Q: The target is a bacterial hemerythrin-like domain-containing protein: MITFEEINHHNHKILERINIISYMIKDRTICDSDVTCDLFFDLMDRIKNQMDVEERELYRDMLTHSDSSIKTTADNFLSGAAEIRRVYKHYMKRWCHNKNLRIKNHEEFVQETDDFLDLIQLRIIDKTEKFYPAVRSVYGEKMAA
The starting minibinder is: EDERRRLEDIEEELEQLIEAIERATEAIRERFLEEAKNSDDPGAREDYIRTLRIAEELFADLLERREARLFREFDDDDDDDDDD

The two are predicted to dock like this:
Amino acid sequence: MITFEEINHHNHKILERINIISYMIKDRTICDSDVTCDLFFDLMDRIKNQMDVEERELYRDMLTHSDSSIKTTADNFLSGAAEIRRVYKHYMKRWCHNKNLRIKNHEEFVQETDDFLDLIQLRIIDKTEKFYPAVRSVYGEKMAA
Amino acid sequence: EDERRRLEDIEEELEQLIEAIERATEAIRERFLEEAKNSDDPGAREDYIRTLRIAEELFADLLERREARLFREFDDDDDDDDDD
């Protein structure tokens, strides 16, 4: 089972990459570079993997918990997770093909990428303030290691 | 000979990545320097220095992982040469 230290580490790596990629994509020449491509797909993989791990490991016991406050929190965040995954899939379908970026319009790419990455940042903040405290109350001992 | 050509291809790919990293680092440094010149906030300068260090660390990690992947694939291709 994933630990809180691992969750924090993974989210921290996502946030660092968001910050850096946001600068790199604004310059068209840097945006087209191999290093931007590598960082971009590293970031997207980390976002997806974190969603996959959390959905696989955190929700079941919360959704069936006797405390209605915990169930409501889990319900709300699971609904949000589904929405984030839908947005992720739509974004990747528009801008990515065979692990390459397809940037027909750089200005549109920058705007949509900024919007998507802002959504991810807000999601991480929301989880940190509301979701993970509830997760800690359910799994505390199992995830402390 | 085929092995030498494959190693040369790996070296060329790594060199291209290193050059891209150098260009990206310089572009990031130039943008941060410009932002620092336009800011009256001393905290902004500290933030940009930390951000540049993070970027350099990320790029070093990307290069290391690309190198490990390329040499792992090189070894795997040797194992596959025995197929029909």

A: All structures and binding outcomes here are predictions, with no experimental measurements behind them.

Q: Would F to V at binder position 59 disrupt binding?

A: Yes, binding is predicted to suffer badly. F59, on the binder's second helix, rests against target M24 and V35. Valine probably cannot reach across this hydrophobic patch, and no reliable bound structure emerges.

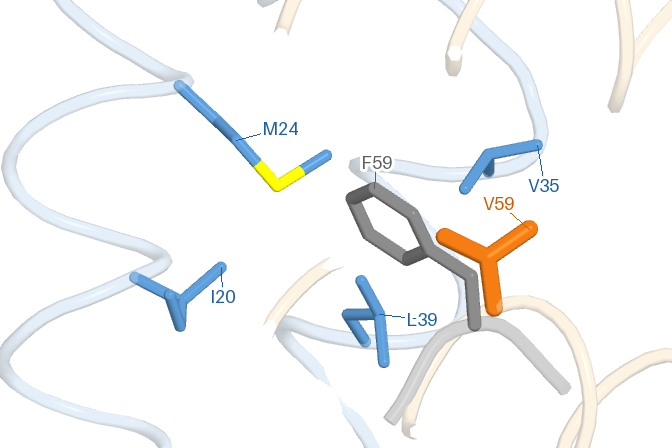
F to V at position 59 near target I20, M24, V35 and L39, with the old side chain gray, the new orange and target residues blue. Only one of the repeated predictions is pictured each time, with dashes for its possible hydrogen bonds; the discussion ignores those that don't recur across predictions.

Q: Are R to K at position 31 and R to W at 65 favourable together?

A: No, they are predicted to be unfavourable, leaving the binding arrangement uncertain. R31, on the first helix, lies against target Y23, while R65, on the second, forms a salt bridge with target D42. Tryptophan cannot keep that charge pairing, but this round cannot separate the substitutions.

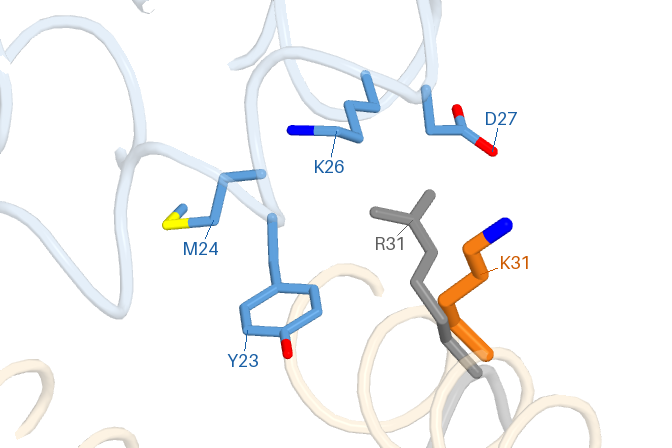
R to K at position 31, beside target Y23, M24, K26 and D27.

Q: How does A to L at position 20 alter the interaction?

A: It is predicted to weaken, with no dependable docking. A20, on the first helix, just grazes target S33, D34 and V35, and there may be too little room for leucine.

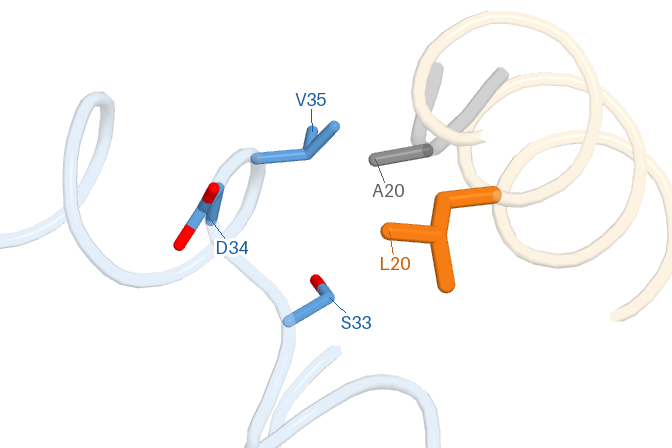
A to L at position 20, facing target S33, D34 and V35.

Q: After L to A at position 17 and F to Y at 32, how well does it bind?

A: About as well as before, by prediction. On the first helix, L17 sits against target D34 and V35, whereas alanine only brushes V35. Tyrosine keeps phenylalanine's contact with target Y23. Leucine may contribute little, unless the changes offset each other.

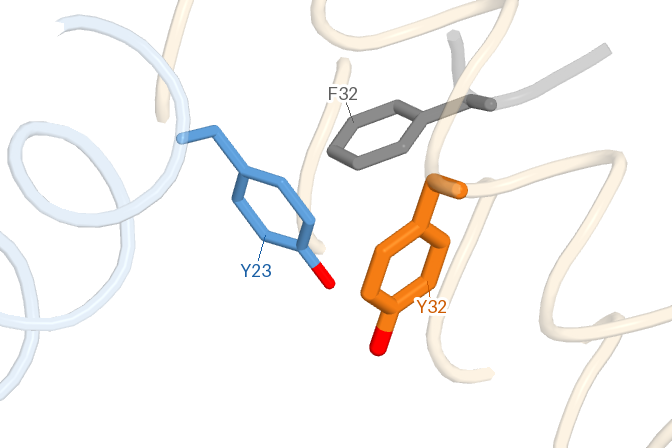
F to Y at position 32, next to target Y23.

Q: Would L to K at position 58 disrupt binding?

A: Yes, the predicted loss is large, and the binder finds no convincing placement. L58, on the second helix, nestles against target R17 and I20. Lysine would put a positive charge beside an arginine and a hydrophobic side chain, probably suiting neither.

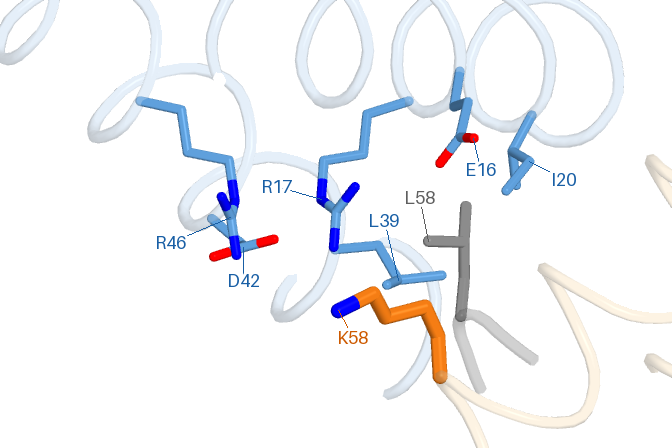
L to K at position 58, among target R17, I20, L39 and D42.

Q: Is T to H at position 51 favourable?

A: It is predicted to be neutral. Both side chains only skim target N19 and I20 from the second helix. Binder F32 gains contact with target I20, without evident benefit.

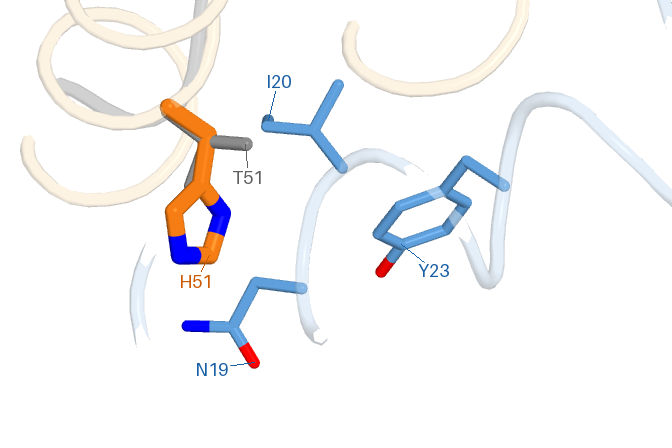
T to H at position 51, near target N19, I20 and Y23.

Q: How do A to R at position 24 and L to A at 58 alter the interaction?

A: It is predicted to weaken greatly, with no trustworthy complex. A24, on the first helix, lightly touches target M24, I30 and V35, a greasy setting for arginine's charge. Alanine at 58 gives up leucine's reach toward target R17 and I20. Either could be responsible.

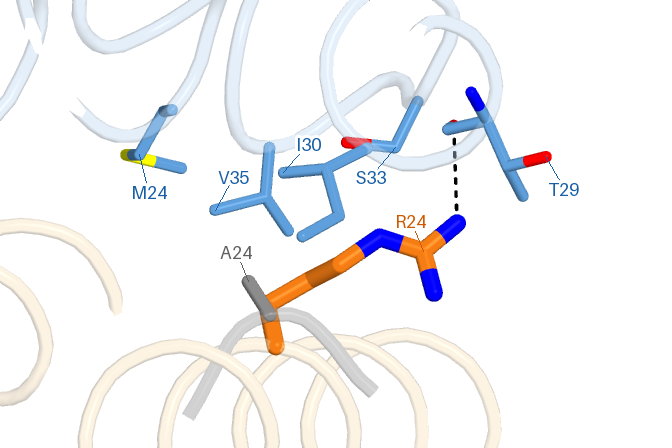
A to R at position 24, facing target M24, I30 and V35.

Q: After R to K at position 31 alone, how well does it bind?

A: Predicted binding hardly changes. Lysine trades arginine's packing against target Y23 for glancing contact with Y23 and K26. This suggests that tryptophan at 65 drove the earlier pair's loss, though it is not tried alone.

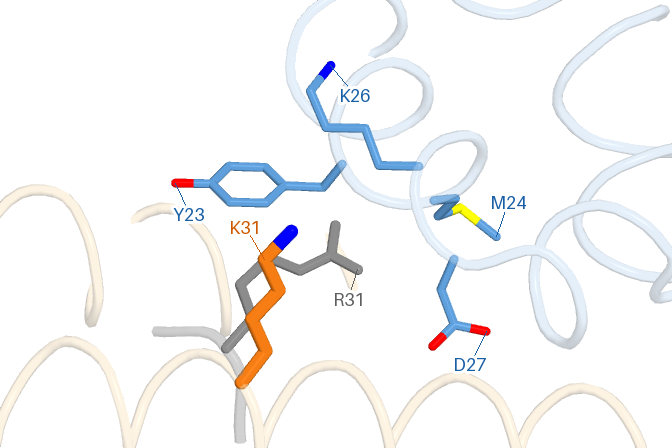
R to K at position 31, near target Y23 and K26.

Q: Would F to I at position 59 disrupt binding?

A: Yes, severely in the prediction, and no clear bound arrangement remains. Like valine, isoleucine is hydrophobic but branches near the backbone. Target M24 and V35 seem to need phenylalanine's reach or flat ring.

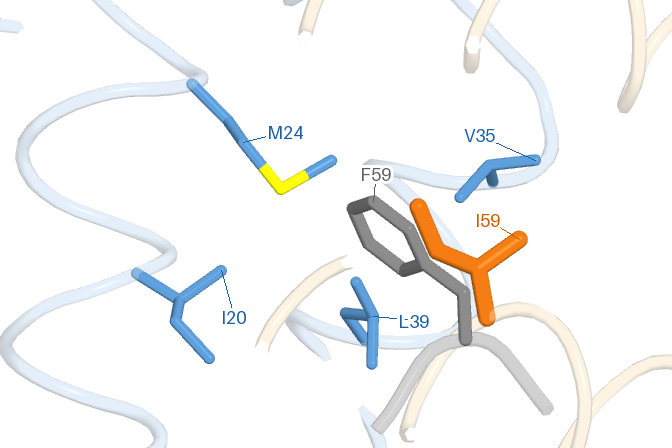
F to I at position 59, beside target I20, M24, V35 and L39.

Q: Is A to I at position 24 favourable?

A: Yes, predicted binding improves, and this design becomes the current lead. Where alanine scarcely reaches, isoleucine packs against target I30 and V35, probably filling a hydrophobic gap.

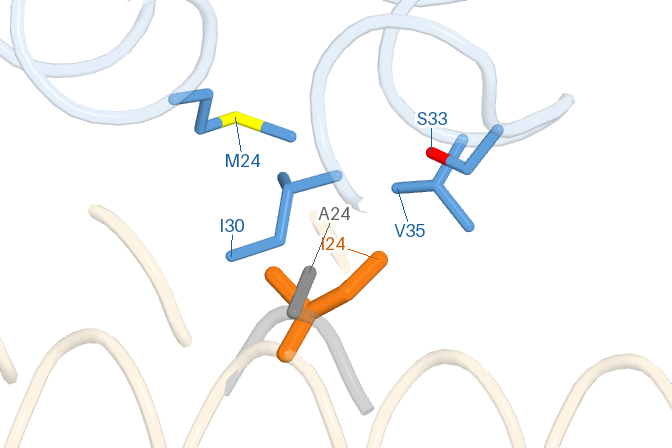
A to I at position 24, near target M24, I30 and V35.

Q: How do F to I at position 32 and A to W at 55 alter the interaction?

A: It is predicted to be weaker than in the current lead. Isoleucine still meets target Y23. On the second helix, tryptophan extends alanine's contact with target I20 to M24, but binder L58 loses contact with target L39. The large ring may displace its neighbours, though neither substitution is isolated.

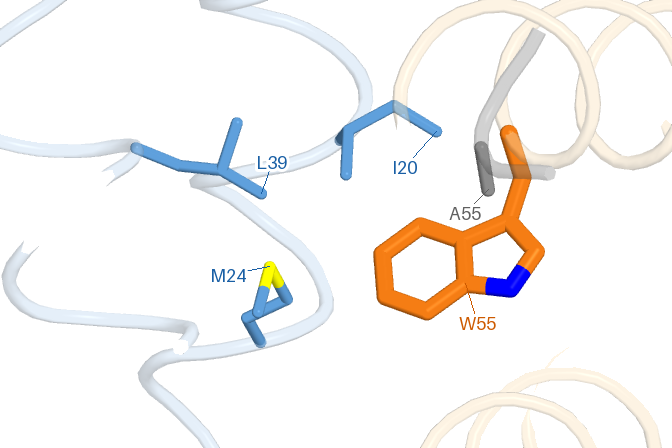
A to W at position 55, beside target I20, M24 and L39.

Q: After D to A at position 80, how well does it bind?

A: Predicted binding stays about level. The position lies in the binder's acidic tail, where neither residue makes lasting contact with the target.

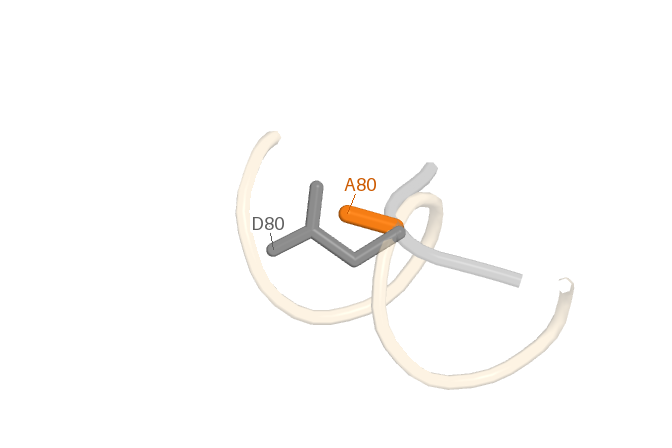
D to A at position 80, with the old binder overlaid on the new pose and no target residue close enough to draw.

Q: Would L to Y at position 17 disrupt binding?

A: No, predicted binding is greatly enhanced, and the current lead now carries Y17 with I24. Leucine in the preceding lead only grazes target V35. Tyrosine lies against target D34, V35 and D38 and hydrogen bonds to D38. A ring with a polar tip seems to suit this partly hydrophobic, partly acidic surface, even though binder E13 now approaches the like-charged target D34.

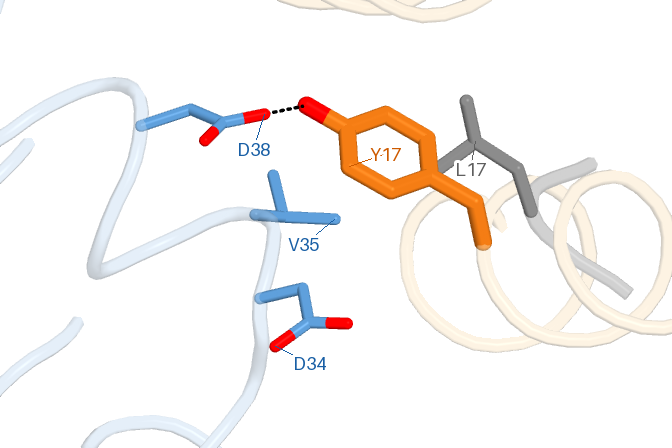
L to Y at position 17, facing target D34, V35 and D38.

Q: Is E to R at position 35 favourable?

A: The prediction is neutral. E35, on the first helix, touches and hydrogen bonds to target Y23, while arginine makes no persistent contact. That bond appears dispensable.

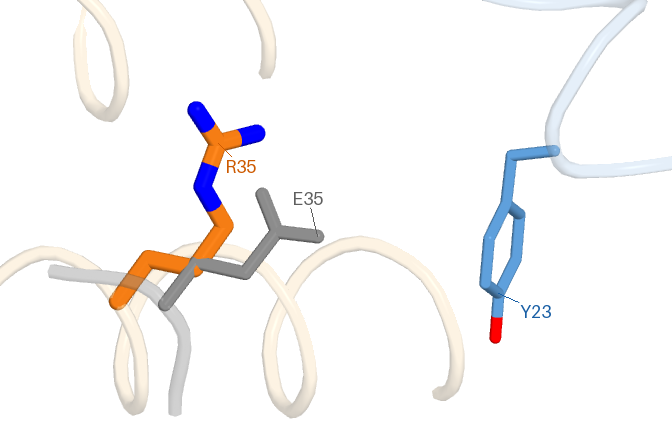
E to R at position 35, near target Y23.

Q: How does A to L at position 55 alter the interaction?

A: It is predicted to stay much the same. Both residues rest on target I20. Binder I28 gains packing against target M24, and binder R65 against target D42, yet the contacts bring no clear advantage.

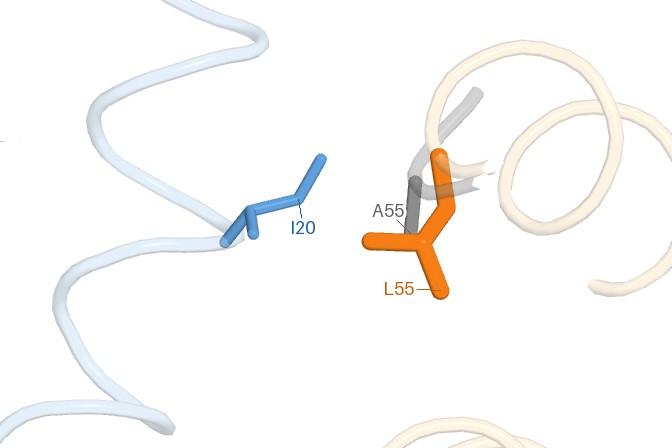
A to L at position 55, beside target I20.

Q: After I to L at position 28 and T to L at 51, how well does it bind?

A: Better, by prediction, and both substitutions join the current lead. On the first helix, I28 has no stable contact in the preceding lead, while leucine brushes target I20, Y23 and M24. L51 settles against target N19 and I20, which threonine only skims. Added hydrophobic coverage plausibly helps, but the credit cannot be divided.

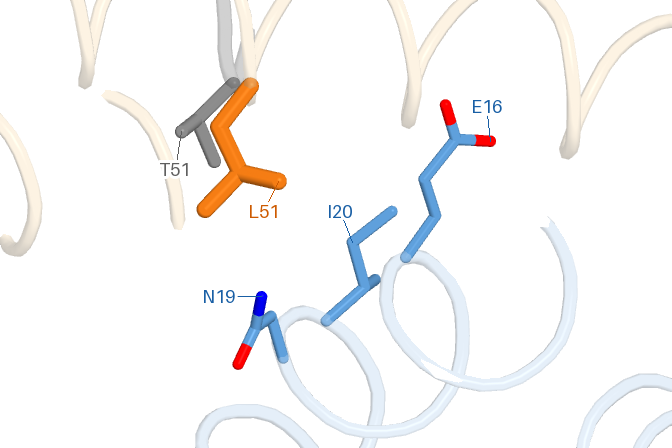
T to L at position 51, near target E16, N19 and I20.

Q: Would E to K at position 67 and D to E at 76 disrupt binding?

A: No, predicted binding looks undisturbed. Neither of these second-helix positions engages the target steadily, before or after, so the current lead stands.

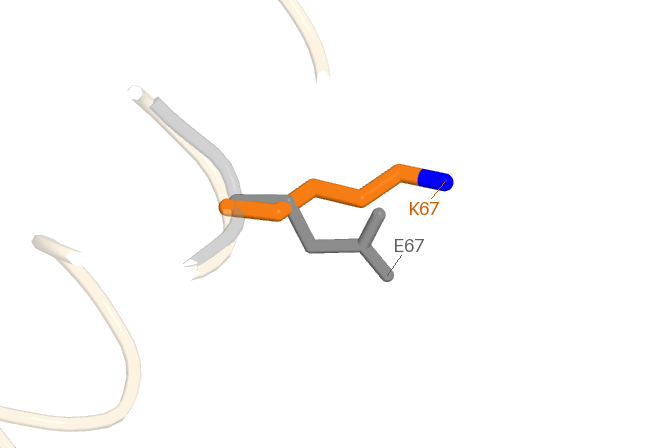
E to K at position 67, with no target residue close enough to draw.

Q: Which design is best overall?

A: The one carrying Y17, I24, L28 and L51. It is predicted to bind far better than the start, with a confidently modelled interface: EDERRRLEDIEEELEQYIEAIERITEALRERFLEEAKNSDDPGAREDYIRLLRIAEELFADLLERREARLFREFDDDDDDDDDD

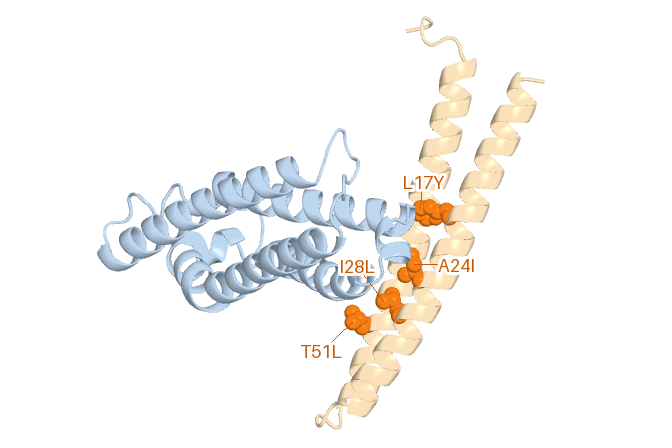
The final complex, with the target pale blue, the binder pale orange and side chains that differ from the start as orange spheres.

Q: What does this target want from a binder?

A: The predictions favour hydrophobic coverage of target I20, M24, I30, V35 and L39. On the binder, that means phenylalanine at 59, leucine at 58 and isoleucine at 24, supported by I21, L62 and the leucine pair at 28 and 51. Along the acidic edge, they favour tyrosine at 17, hydrogen bonding to target D38. The best design also keeps R65 paired with target D42, and R66 with target D34 and D38.

They disfavour valine or isoleucine at 59, lysine at 58 and leucine in place of the small A20. Tryptophan at 55 or 65 and arginine at 24 are suspect, though each appears only alongside another substitution. Binder positions 31 and 35, near target Y23, tolerate the single changes tried, and those at 67, 76 and 80 make little predicted difference.